# Shaping an antibody Fv against flagellar FliJ

The target is the flagellar protein FliJ from Marinobacterium, and the binder is an antibody Fv with a heavy chain (HC) and a light chain (LC), each numbered sequentially.

Target: MSRQRSQRLEVVLAVAERKRREAERFLAEARQRVSQGEQGIVQLENYLGEYQQQFTATGRQGVDIGALQARQAFMQKISDTMQQQEQALLQAREQVQQVQAYWQQTYAREKGIERLVEKARMDETRVKERKLQQELDERSQHVRPSYI

Starting design: VH: QVQLTESGPGLVAPSQSLSITCTVSGFPYVIHLVHWVRQPPGKGLEWLVVITSGGTTAYNSALKSRLSISKDNSKSQVFLKMNSLQTDDTAMYYCARTLIMYYWGQGTTLTVSS VL: DIELTQSPATLSVTPGDSVSLSCRASQSINFFLHWYQQKSHESPRLLIKYADERESGIPSRFSGSGSGTDFTLSINSVETEDFGMYFCQQDLGKVLTFGGGTKLEIK

The Fv lies across a helical face of FliJ. HC Arg97 pairs with target Glu45, HC Leu33 and Ser53 meet Glu86, and HC Leu99 rests against Leu89, Leu90 and Arg93. The LC covers target Arg31, Arg93 and the stretch from Val96 to Gln100.

Every structure here is computed, and every change in binding reflects a model's judgment of the interface, not a measurement. Each mutant is built on the current lead, the best design so far, and compared with it.

## Around target Arg93, Glu86 and Glu38

For the HC T52G and LC D91L mutant, the interface is predicted to bind far worse. No reliable pose emerges. HC Thr52 only grazes target Glu86, whereas LC Asp91 forms a salt bridge and backbone hydrogen bond with Arg93. Leucine cannot pair with that charge, which may explain the loss.

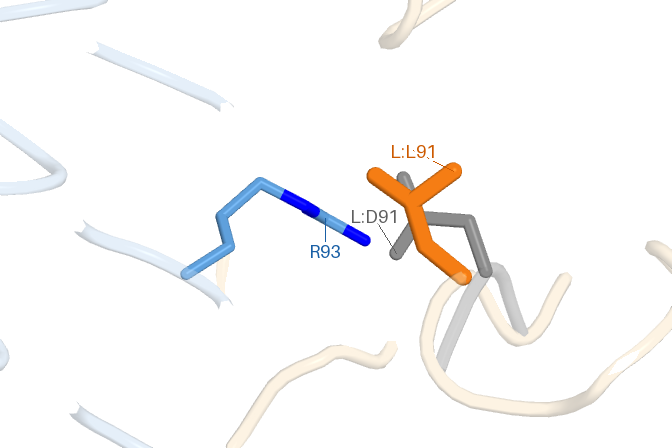
LC D91L by target Arg93, overlaid on the earlier pose, with the old side chain gray, the new one orange and the target blue. These views use one predicted model apiece and draw its polar contacts as dashes; the description keeps to bonds found in a majority of the models.

Following HC S53G and LC F32L, the modelled complex is far less stable. Its pose is uncertain. Glycine lacks the hydroxyl that HC Ser53 offers target Glu86, and leucine lacks the flat ring that LC Phe32 lays against Arg93 and Val96.

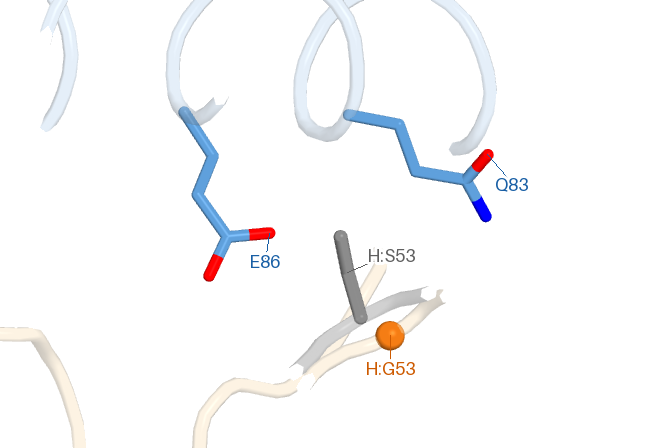
HC S53G by target Gln83 and Glu86, overlaid on the earlier pose.

Pairing LC F32H with LC L92F strongly disfavors predicted binding. The model cannot place this mutant confidently. Histidine makes the ring facing target Arg93 and Val96 smaller and more polar, while phenylalanine adds bulk where LC Leu92 meets Gln97. Either could be responsible.

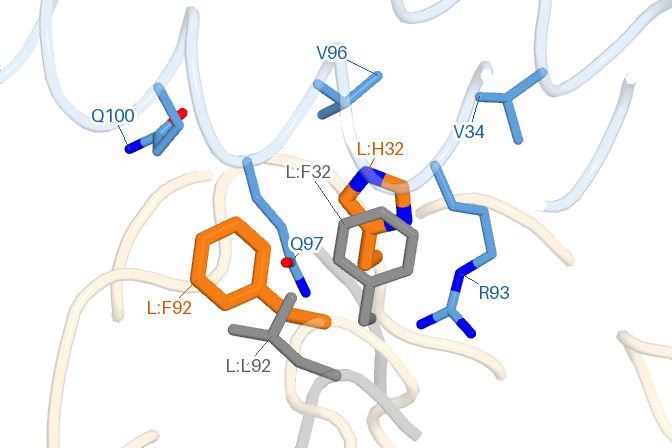
LC L92F and F32H with target Val34, Arg93, Val96, Gln97 and Gln100.

Computed engagement of the target by the HC T98N and LC Y50W mutant wanes. Again the pose is unresolved. HC Thr98 hardly reaches target Glu45, but LC Tyr50 contacts Arg31 and Val34 and hydrogen-bonds to Glu38. Tryptophan, larger and without a hydroxyl, may fit poorly here.

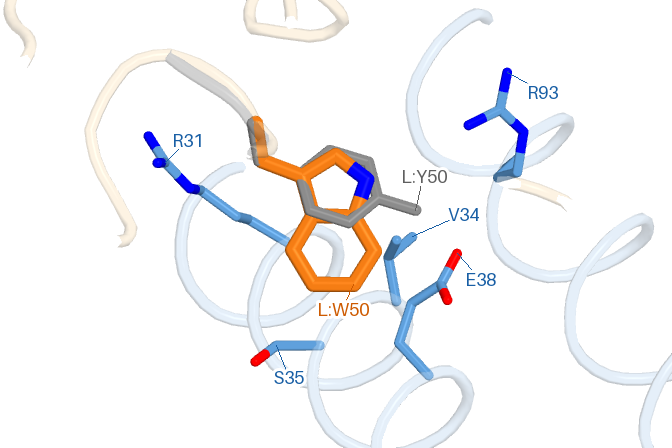
LC Y50W by target Arg31, Val34, Ser35, Glu38 and Arg93, overlaid on the earlier pose.

For the HC Y102F and LC D91Q mutant, predicted binding is far worse. No dependable pose is found. Phenylalanine removes the hydroxyl bonded to target Glu38, and glutamine removes the charge paired with Arg93. Both replacements of LC Asp91 are uncharged, suggesting that its acid matters, though neither comes alone.

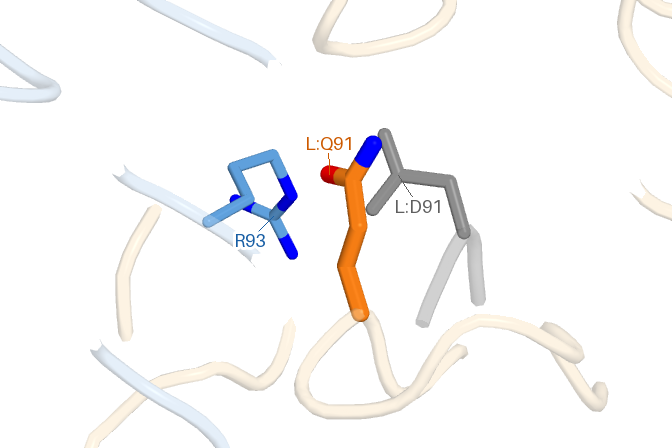
LC D91Q with target Arg93.

## The CDR1 loops and HC CDR3

Following HC G26Q and LC N30D, the complex is predicted to be more stable. This mutant becomes the current lead. HC Gln26 packs against target Gly49, where the old glycine only brushed Gln52. LC residue 30 trades a hydrogen bond to Gln100 for a salt bridge with Arg31, while LC Asp52 loses its own bridge to that arginine. The gain could come from either substitution.

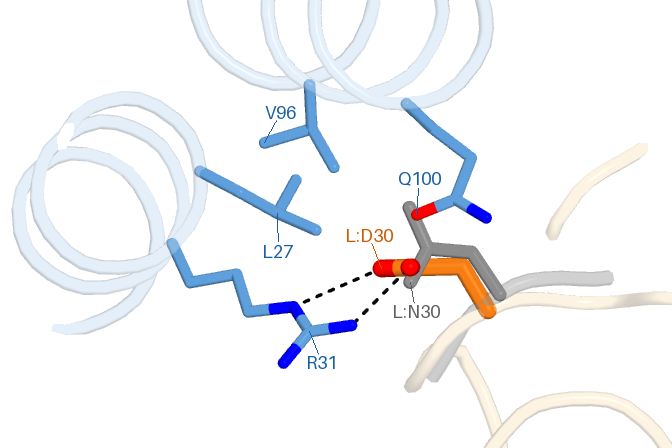
LC N30D with target Leu27, Arg31, Val96 and Gln100.

Combining HC Y29F with HC L99Y has a roughly neutral influence on predicted binding. The lead stands. HC Phe29 still contacts target Gln72 and Met75 but loses the hydrogen bond to Gln72, and HC Tyr99 keeps Leu90 and Arg93 while releasing Leu89. These small losses appear tolerable.

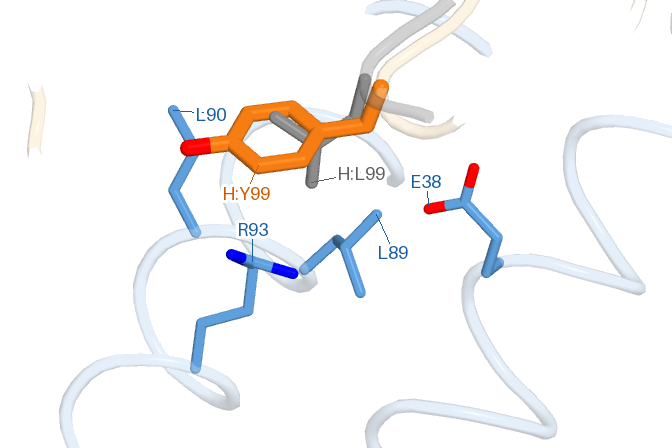
HC L99Y with target Glu38, Leu89, Leu90 and Arg93.

Modelled engagement by the HC L99V and HC Y102R mutant intensifies. Both substitutions carry forward. The smaller valine still reaches target Leu89, Leu90 and Arg93. HC Arg102 replaces tyrosine's packing on Glu38 and Val42 with a salt bridge to Glu38, and HC Tyr103 gains a hydrogen bond to Glu45. Better matching of this acidic patch is a plausible cause.

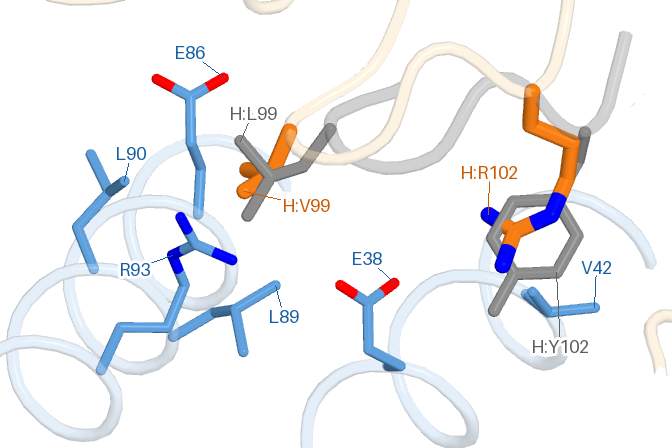
HC L99V and Y102R with target Glu38, Val42, Glu86, Leu89, Leu90 and Arg93.

For the HC V30E and HC R97H mutant, the interface is expected to bind about as well. The lead is unchanged. HC residue 30 loses its backbone hydrogen bond to target Ser79, but HC His32 picks up a bond there. HC His97 swaps the Glu45 salt bridge for a hydrogen bond, which may suffice.

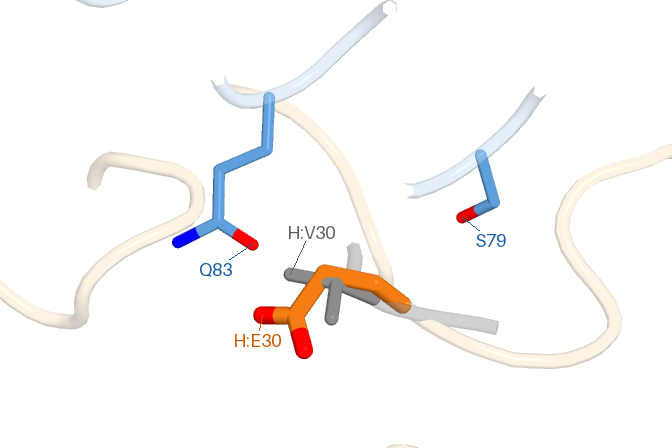
HC V30E with target Ser79 and Gln83.

## The central packing and its flanks

Following LC S28A and LC F32V, the computed complex is less stable. LC residue 28, previously skimming target Gln100, gains a backbone hydrogen bond to it. Valine, however, loses the ring's packing on Val96 and scarcely reaches Arg93, and LC Tyr50 loses its bond to Glu38. The missing ring is the likelier cause.

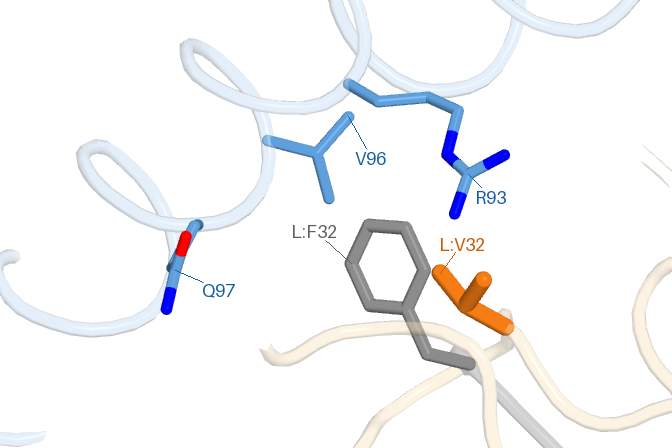
LC F32V with target Arg93, Val96 and Gln97.

HC V99F together with LC F32G strongly disfavors modelled binding. HC Phe99 keeps valine's partners and adds target Ile41 and Glu86, but LC Gly32 makes no lasting contact. Extra packing nearby apparently cannot replace the ring over Arg93 and Val96.

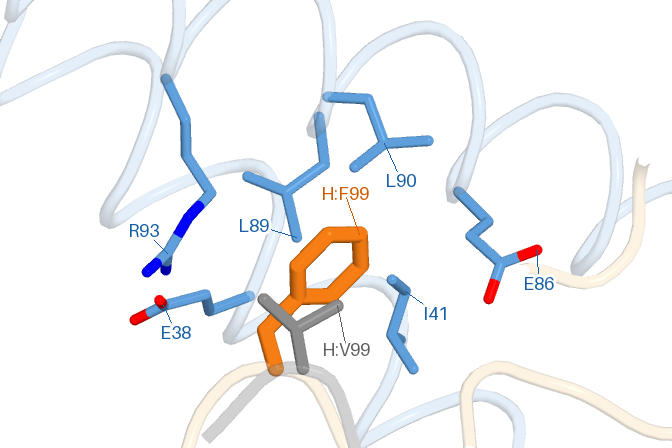
HC V99F with target Glu38, Ile41, Glu86, Leu89, Leu90 and Arg93.

Predicted engagement by the HC Y29V and HC I100Y mutant falls sharply. HC residue 29 loses its hold on target Met75. HC Tyr100 touches Glu38 as isoleucine did, but HC Val99 leaves Leu89 and Leu90, and HC Arg102 switches from Glu38 to Glu45. The bulkier residue may be displacing the loop.

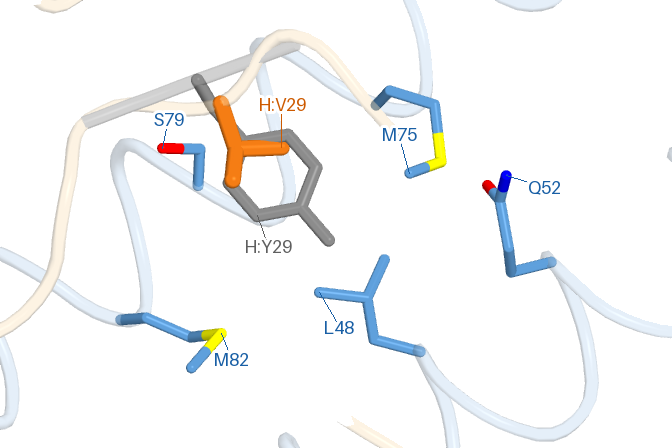
HC Y29V with target Leu48, Gln52, Met75, Ser79 and Met82.

## Polar contacts across the site

For the HC S53N and HC Y103H mutant, predicted binding is little different. The lead stays. HC His103 preserves tyrosine's hydrogen bond to target Glu45. HC Asn53 keeps Gln83 but loses serine's bonds to Glu86, so these seem dispensable here.

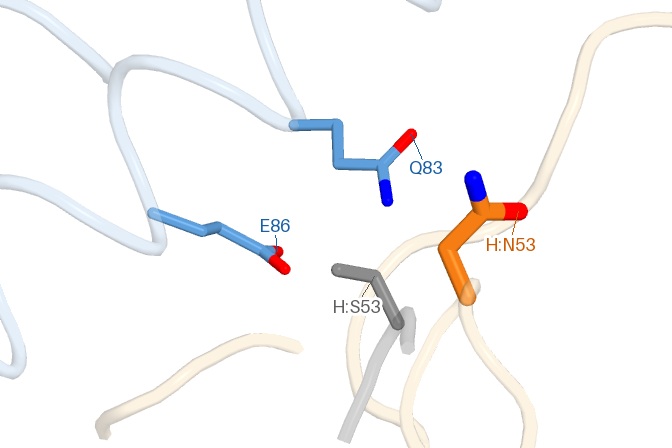
HC S53N with target Gln83 and Glu86.

Following LC S28Q and LC D30E, the modelled complex is about equally stable. Neither substitution is kept. LC residue 28 still only grazes target Gln100. LC Glu30 stays against Gln100 but drops the Arg31 salt bridge, which LC Asp52 recovers, perhaps compensating.

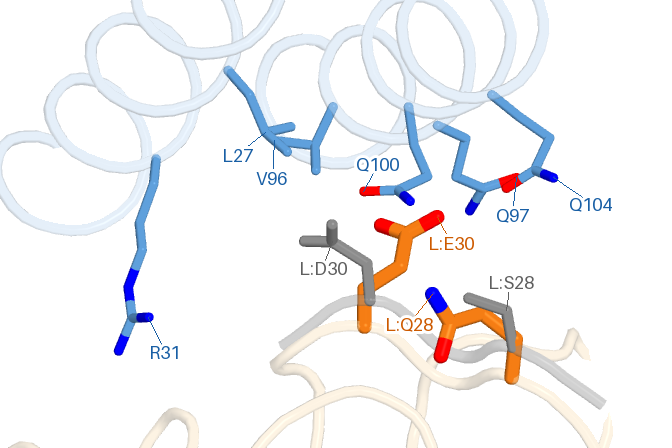
LC D30E and S28Q with target Leu27, Arg31, Val96, Gln97, Gln100 and Gln104.

HC S53A with HC R97K is essentially neutral for predicted binding. The lead is retained. Lysine maintains the salt bridge with target Glu45. Alanine keeps the Gln83 contact and backbone bond to Glu86, giving up only the hydroxyl's bond. This tolerance points toward LC F32L in the earlier S53G mutant, although glycine's flexibility could also matter.

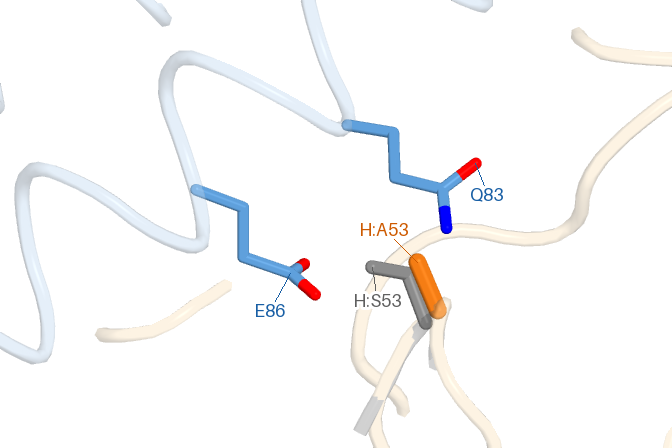
HC S53A with target Gln83 and Glu86.

Computed engagement by the HC L33S and LC L92S mutant intensifies. It becomes the current lead. Each leucine had packed against a polar target residue, HC Leu33 on Glu86 and LC Leu92 on Gln97. Each serine retains the backbone hydrogen bond and adds one from its side chain. HC Val99 also gains contact with Glu86, and LC Phe32 with Gln97. Small hydroxyl groups probably suit these partners better, though their separate contributions are unknown.

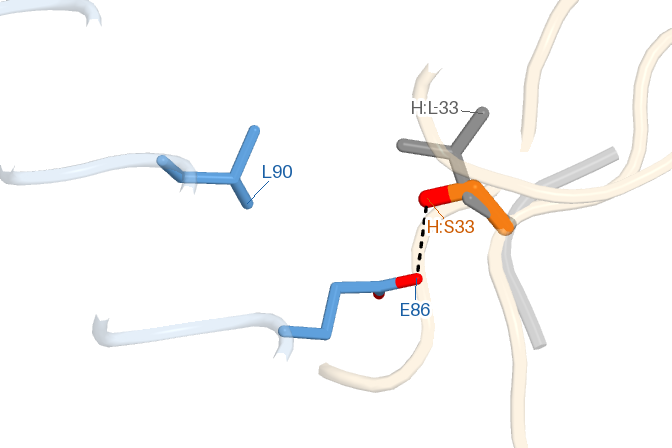
HC L33S with target Glu86 and Leu90.

## What FliJ asks of a binder

The best design carries HC G26Q, L33S, L99V and Y102R with LC N30D and L92S. It has a confidently modelled interface and is predicted to bind far better than the starting design.

Best design: VH: QVQLTESGPGLVAPSQSLSITCTVSQFPYVIHSVHWVRQPPGKGLEWLVVITSGGTTAYNSALKSRLSISKDNSKSQVFLKMNSLQTDDTAMYYCARTVIMRYWGQGTTLTVSS VL: DIELTQSPATLSVTPGDSVSLSCRASQSIDFFLHWYQQKSHESPRLLIKYADERESGIPSRFSGSGSGTDFTLSINSVETEDFGMYFCQQDSGKVLTFGGGTKLEIK

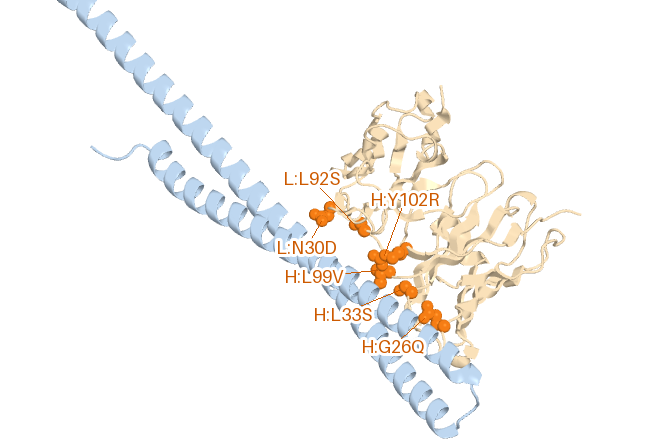
The whole complex, with FliJ pale blue, the Fv pale orange and side chains that differ from the start as orange spheres.

With every substitution tested in a pair, the advice for each position is an inference. The predictions favor surrounding target Arg93 with an acid at LC 91, phenylalanine at LC 32 and a compact hydrophobic residue at HC 99 that also covers Leu89 and Leu90. They favor complementary charges elsewhere: an LC acid for Arg31, arginine at HC 102 for Glu38, and a base or hydrogen-bond donor at HC 97 for Glu45. Serines at HC 33 and LC 92 suit Glu86 and Gln97, while HC 53 tolerates alanine or asparagine.

The predictions argue against shrinking LC Phe32 or neutralizing LC Asp91. More tentatively, they discourage enlarging LC Tyr50 or HC Ile100 and removing the ring at HC 29.